Minibinder edits against a Spirurina CUB domain-containing protein

The binder covers a surface made mostly of loops, together with a short strand and the start of a helix, on a CUB domain-containing protein from Spirurina. It is an 80-residue minibinder that lays its first strand and the following loop along this patch. All structures and effects here are computed predictions, and no binding has been measured.

Target sequence: MNNGYPHPRDCNKCMCPSGYGGQYCERRPESPNCGENLRATYEWQTLDAKMGNYRYSDEMSYCHWWIEAGKNDIIEVKVESLSGTCSEGCIYGGLEIKANSDKRLTGYRFCCRRSNGKVMEAEGPLLPVILFNRKEYTQAEISYRIKRRR

Starting binder: MDYLELLKKMRLVEVYEQPDLNKLVYLFKDEKGKEYFVLAKLDKKGKPIPDKDGYSYVVWDPEGEPLEKLTEEEFKEVLS

Folding the sequences together gives this model.
Amino acid sequence: MNNGYPHPRDCNKCMCPSGYGGQYCERRPESPNCGENLRATYEWQTLDAKMGNYRYSDEMSYCHWWIEAGKNDIIEVKVESLSGTCSEGCIYGGLEIKANSDKRLTGYRFCCRRSNGKVMEAEGPLLPVILFNRKEYTQAEISYRIKRRR
Amino acid sequence: MDYLELLKKMRLVEVYEQPDLNKLVYLFKDEKGKEYFVLAKLDKKGKPIPDKDGYSYVVWDPEGEPLEKLTEEEFKEVLS
């Protein structure tokens, strides 16, 4: 059971929320040739990624990262740059950062340059980050660290 | 085509916010896995804004075609 969350209308069907995979939603989803588990530290580190080949696809492609930290850590994330197709709903691609407290059903998706410079905080132990694309390209650079307490 | 009734048969996969354009998005999949997006504009307090005709939600297919507008009451039927 475990890490699965029943859909409200299909309560016997366990499905992993976006950013989670495996039979029990216990691991990073498969991302051929991209994505990895990353360990946050107190120093700023950078995640820089691009996907897409200027072709339109009926199916969205995803690349998954897990930024890992301690259970009581606060992970600070900054969008350094974001480019690609800016669209309503980010239906063609973008960057998803699951920085809210209910990471199973909600997240923040960005696909427009006005998100450059945005800073977010997430509670550990885990922050899923997803790049997705089905039209043109999606490129993102983010910085992350464990926030020092006073 | 009546997308109100079609959405009731689809699976709600995810609800997300798009802060850069102030949108709330409901992602549905039909039984073949085709994605449909239901979008609302949010005000500064994070609440859906109806248009001049009282429609708060717009249904989009994945190719970017607006398919249908729904009132808040109609969309509540989908979610119930």

Every edit is to the binder. Each mutant is made from, and compared with, the best design so far, called the parent sequence.

1. Gly64→Tyr changes a loop residue that only grazes target Ile91 and Tyr92. It is probably a neutral change for binding and is not kept. The tyrosine finds no lasting contact. Binder Trp60 gains packing on target Glu88 and Ile91, while binder Glu63 loses its packing on target Tyr56, so these shifts may cancel.

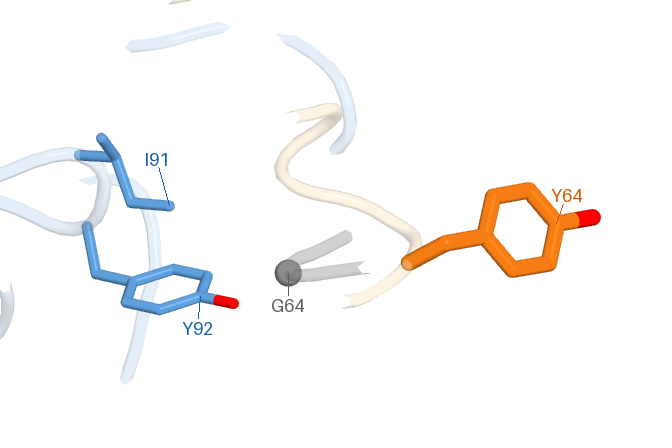
Gly64→Tyr near target Ile91 and Tyr92, with the old residue in gray, the new one in orange and target residues in blue. These views use one predicted model apiece and draw its polar contacts as dashes; the description keeps to bonds found in a majority of the models.

2. Phe37→Tyr adds a hydroxyl to a ring in the third strand that rests on target Ile91. The mutant is probably tighter than the parent sequence and takes its place. Tyr37 rests on the same isoleucine, so the contacts do not explain the gain. A hydroxyl may suit a partly exposed site while the ring preserves the hydrophobic contact.

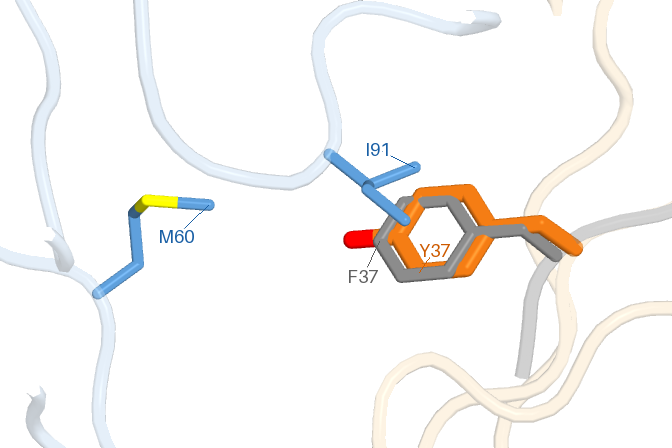
Phe37→Tyr with target Met60 and Ile91.

3. Gln18→Asn and Glu35→Asp each shorten a side chain. Gln18, in the first strand, hydrogen-bonds to the backbone of target Ser87 and Gly89 and packs against Gly89 and Cys90. Glu35, in the third, forms a salt bridge with target Arg134. The mutant is predicted to be a worse binder than the parent sequence and is dropped. Asp35 keeps the bridge, but Asn18 trades the glutamine's contacts for a hydrogen bond to the backbone of target Glu88. Binder Asp20 also lets go of target Cys111 and Cys112, though it gains a salt bridge to Lys118. Lost reach at position 18 is a plausible cause, but neither edit is tested alone.

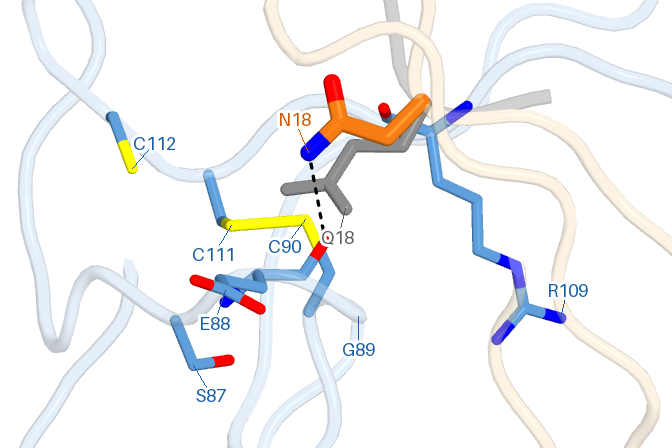
Gln18→Asn with target Ser87 to Cys90, Arg109, Cys111 and Cys112.

4. Pro19→Val alters the loop just after the first strand, where the proline lies against target Tyr108 and Phe110. The edit is expected to weaken binding and is not kept. Valine touches the same rings and adds a backbone hydrogen bond to target Arg109. However, binder Glu17 comes off target Tyr108, and binder Asp20 loses its backbone bond to target Arg114. Proline's rigidity may be what holds these neighbours in place.

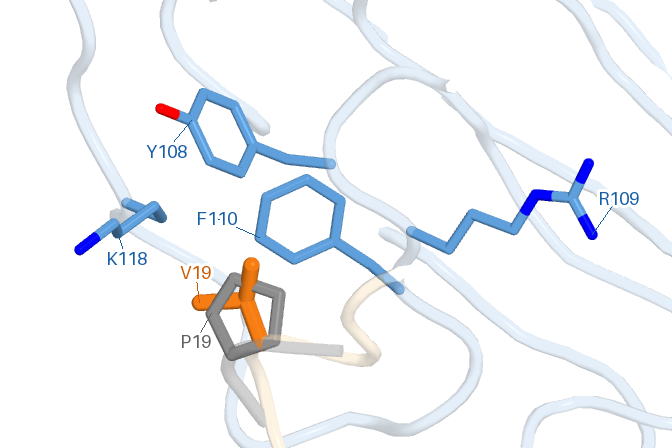
Pro19→Val with target Tyr108, Arg109, Phe110 and Lys118.

5. Leu7→Ile and Asp20→Pro come together. Leu7, in the first helix, brushes target Arg9. Asp20, in the loop, hydrogen-bonds to the backbone of target Cys111 and Cys112 and to Arg114 and Ser115, and packs on Cys112 and Arg114. The pair is a probable large impairment to binding and is discarded. Ile7 has no stable contact, and Pro20 retains only the packing on Arg114. Proline has neither a carboxylate nor a backbone NH, so it cannot copy the way aspartate appears to cap the start of the target's helix. That is the likelier cause, although the edits are not separated.

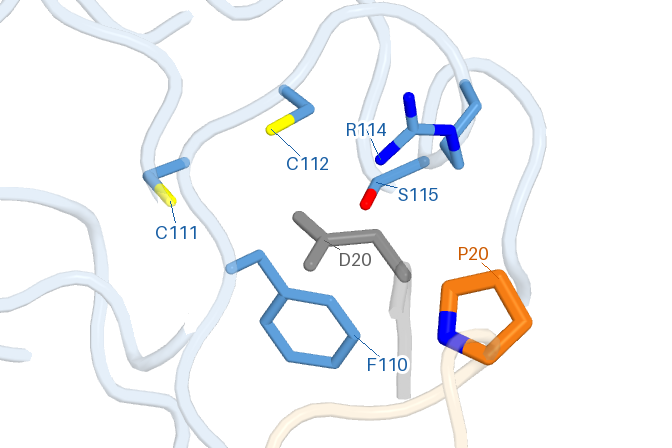
Asp20→Pro with target Phe110, Cys111, Cys112, Arg114 and Ser115.

6. Gln18→Tyr puts an aromatic ring in place of the amide that reaches the target backbone at Ser87 and Gly89. Relative to the parent sequence, it is likely to be highly detrimental to binding, and Gln18 stays. The mutant cannot be placed on the target with confidence, so its contacts are unknown. Taken with the asparagine mutant, this suggests a snug site that suits glutamine's length and slim polar tip.

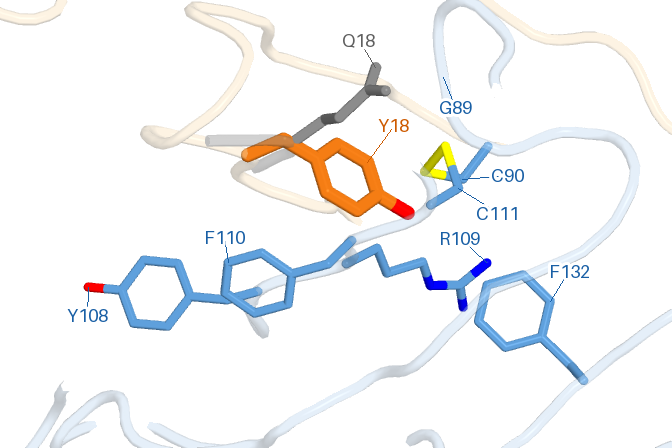
Gln18→Tyr laid onto the parent's pose, with target Gly89, Cys90, Tyr108 to Cys111 and Phe132.

7. Met10→Tyr changes a loop residue in marginal contact with target Arg9. The change is probably neutral for binding and is not carried forward. Tyr10 makes no consistent contact, presumably because it lies outside the interface.

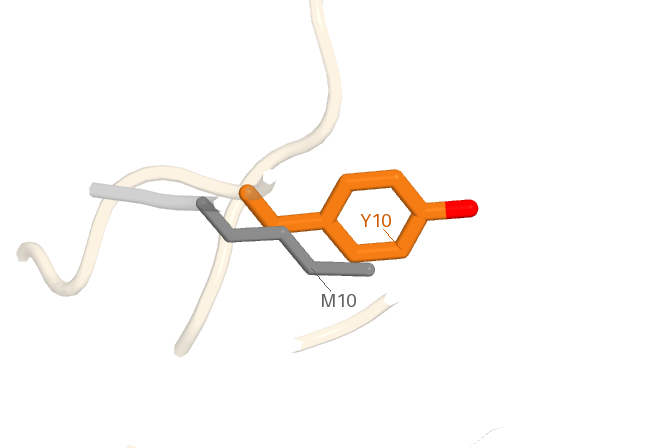
Met10→Tyr, with no target residue close enough to draw.

8. Phe28→Ser and Leu39→Tyr are made together. Phe28, in the second strand, hardly reaches target Arg9, and Leu39, in the third, packs on target Glu88. Binding is probably indistinguishable from that of the parent sequence, which stands. Ser28 has no lasting contact, and Tyr39 still lies on Glu88. Gains, including a salt bridge from binder Glu14 to target Lys98, may offset the contacts that binder Asp20 loses with target Arg114 and Ser115, and binder Glu35 with target Arg134.

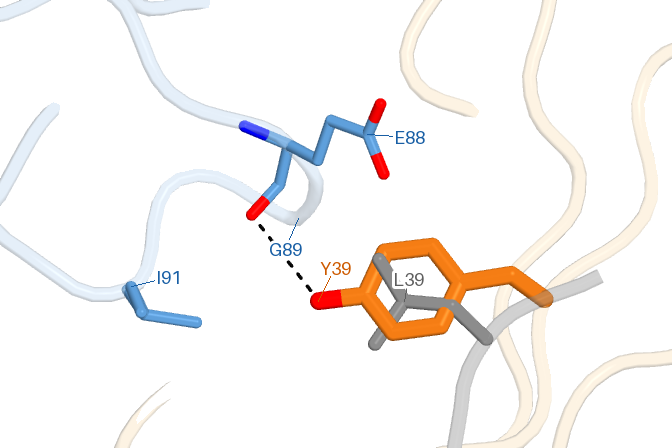
Leu39→Tyr with target Glu88, Gly89 and Ile91.

9. Glu14→Arg and Glu63→Tyr replace two acidic residues. In the parent sequence, Glu14 in the first strand only skims target Ser18 and Arg109. Glu63, in a loop, hydrogen-bonds to target Tyr56 and sits near the like charge of Asp58. The mutant is predicted to be the better binder and becomes the parent sequence. Arg14 packs on target Ser18 and Thr106, despite the nearby positive charge of Arg109. Tyr63 packs on target Tyr56, hydrogen-bonds to Asp58 and bonds through its backbone to Tyr92. Added packing and relief of the repulsion from Asp58 could both help, and neither edit can be credited alone.

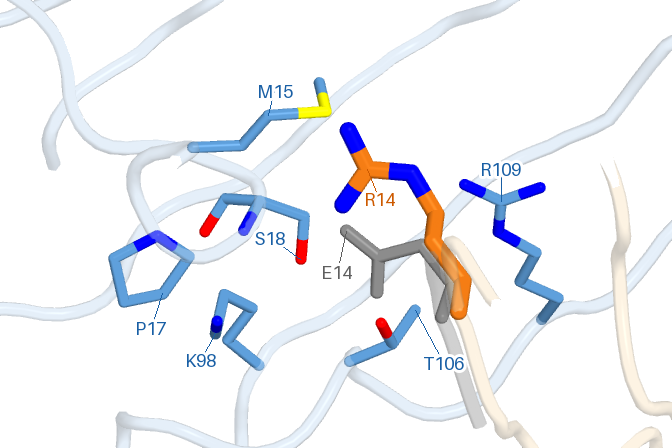
Glu14→Arg with target Met15, Pro17, Ser18, Lys98, Thr106 and Arg109.

10. Arg14→His replaces the side chain lying on target Ser18 and Thr106, close to Arg109. It is expected to leave binding unchanged, so Arg14 remains. Histidine keeps that packing and hydrogen-bonds to target Glu96 and Thr106, while binder Tyr16 slips off Thr106. The shared packing may matter more here than a full positive charge.

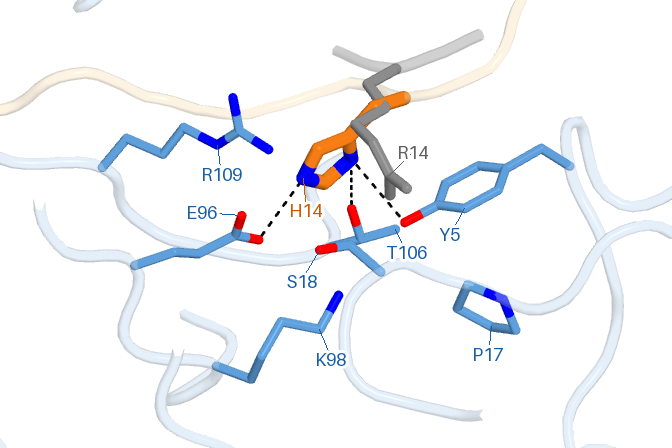
Arg14→His with target residues including Ser18, Glu96, Thr106 and Arg109.

11. Tyr16→Ser removes a ring in the first strand that packs on target Thr106 and Arg109 and hydrogen-bonds to the backbone of Gly89. The edit is a probable major impairment to binding and is dropped. Serine hydrogen-bonds to target Glu96 and Arg109 and still touches the arginine, but it reaches neither Gly89 nor Thr106. The new polar contacts apparently cannot replace a large ring that fills this space and carries its hydroxyl to the target's loop.

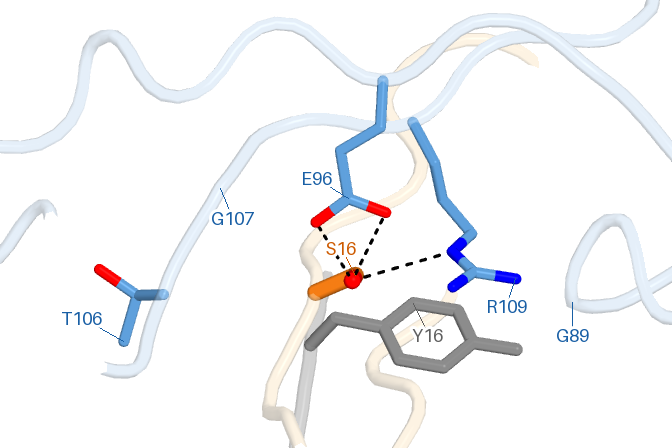
Tyr16→Ser with target Gly89, Glu96, Thr106, Gly107 and Arg109.

12. Val15→Thr adds polarity at a first-strand position that scarcely touches target Thr106. It is likely neutral for binding and is not kept. Threonine makes the same faint contact. Side chains alternate along a strand, so this one probably points away from the surface that binder Arg14 and Tyr16 engage.

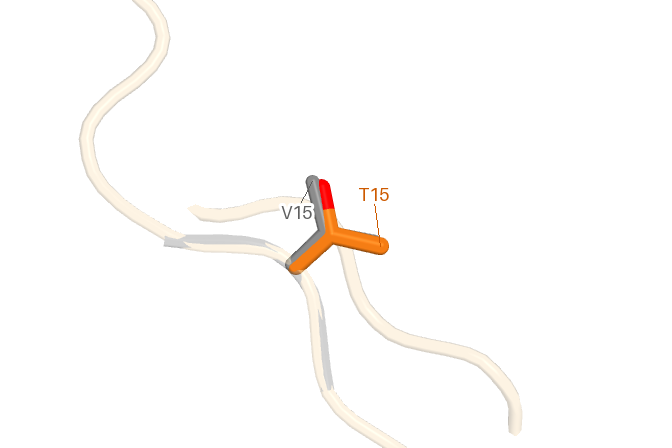
Val15→Thr, with no target residue near enough to show.

13. Pro62→Met changes a loop residue whose backbone hydrogen-bonds to target Tyr56. The mutant is probably a better binder and becomes the parent sequence. Met62 keeps the backbone bond and adds packing on target Asp58. The longer, flexible side chain seems to cover surface that proline cannot reach, without bringing a charge to the aspartate.

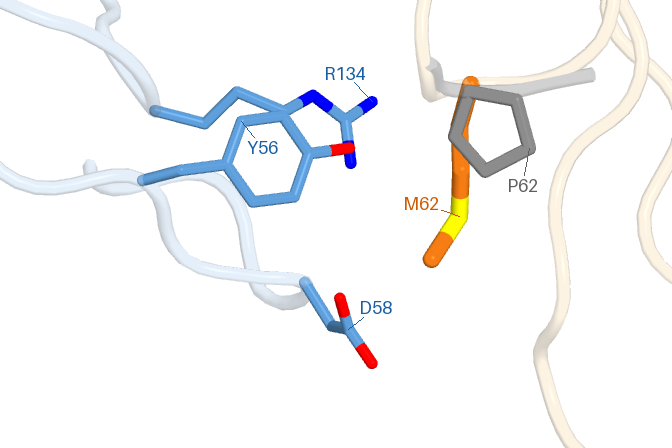
Pro62→Met with target Tyr56, Asp58 and Arg134.

14. Val15→Ile slightly enlarges the side chain that grazes target Thr106. Its binding is probably on a par with that of the parent sequence, and Val15 stays. Isoleucine also just grazes Thr106, and binder Arg14 loses its packing there. The extra carbon appears to find nothing to fill.

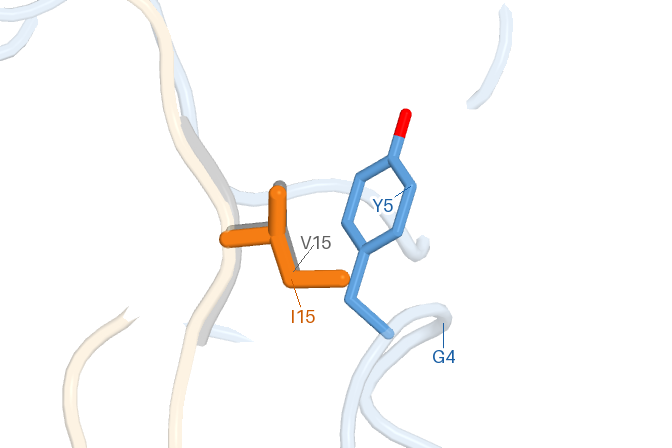
Val15→Ile with target Gly4 and Tyr5.

15. Val15→Tyr puts a much larger residue at the same loose contact with target Thr106. The mutant is predicted to be as good a binder as the parent sequence, which is retained. Tyrosine packs on target Tyr5 and Pro6 and hydrogen-bonds to the Pro6 backbone, while binder Arg14 comes off target Ser18. Contacts so near the end of the target chain may be too mobile to add much.

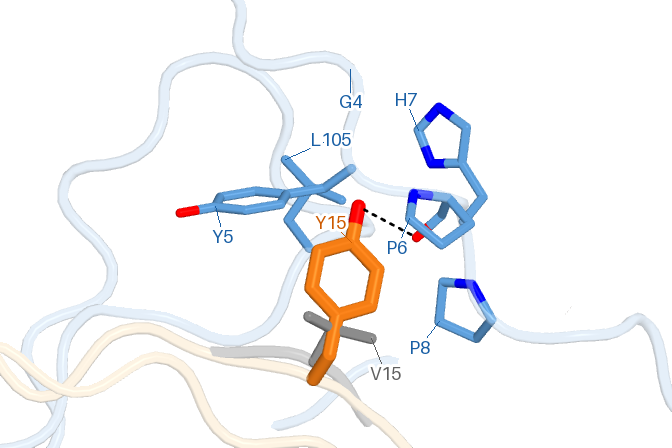
Val15→Tyr with target Gly4 to Pro8 and Leu105.

16. Tyr63→Leu replaces the ring that packs on target Tyr56 and hydrogen-bonds to Asp58. It is expected to make no clear difference to binding, and Tyr63 is kept. Leucine preserves the packing and the backbone bond to target Tyr92, but has no hydroxyl for Asp58. That hydrogen bond therefore looks dispensable when an uncharged side chain covers Tyr56.

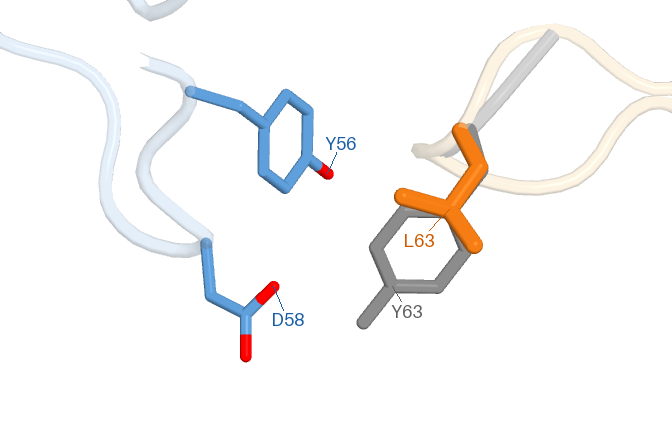
Tyr63→Leu with target Tyr56 and Asp58.

The best design overall is mutant 13, carrying Glu14→Arg, Phe37→Tyr, Pro62→Met and Glu63→Tyr. It is predicted to bind far better than the starting binder, with a confidently modelled interface in which binder Tyr37 also hydrogen-bonds to target Arg134.

Final binder: MDYLELLKKMRLVRVYEQPDLNKLVYLFKDEKGKEYYVLAKLDKKGKPIPDKDGYSYVVWDMYGEPLEKLTEEEFKEVLS

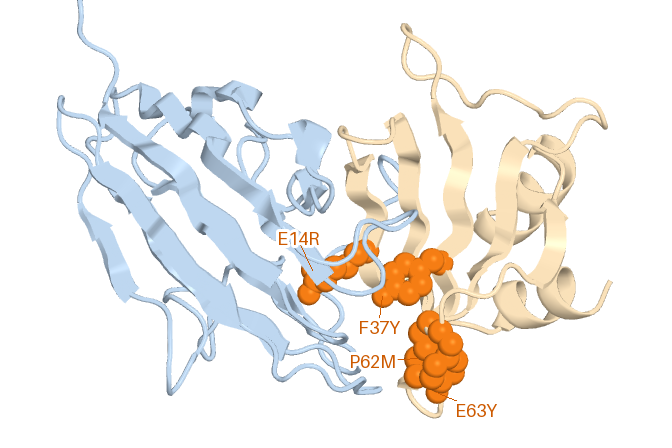
The whole final complex, with the target in pale blue, the binder in pale orange and side chains that differ from the start as orange spheres.

The predictions favor a binder whose interface is carried by positions 16 to 20. They favor a large aromatic at 16 reaching target Gly89 and Arg109, glutamine at 18 against the Ser87 to Cys90 loop, and proline at 19 on Tyr108 and Phe110. Aspartate at 20, bonded to the target backbone at Cys111 and Cys112, also looks important, though it is only replaced alongside another edit.

Around this core, the predictions favor binder Tyr37 on target Ile91, and arginine or histidine at binder position 14 on target Ser18 and Thr106. Beside target Tyr56 and Asp58, they favor uncharged packing residues: methionine at binder position 62 and tyrosine or leucine at 63. Binder positions 10, 15 and 64 tolerate the edits tried but gain nothing from them. The changes to avoid are shrinking residue 16, shortening or enlarging 18, loosening the loop at 19, removing the hydrogen bonding at 20 and, more tentatively, placing an acid next to target Asp58.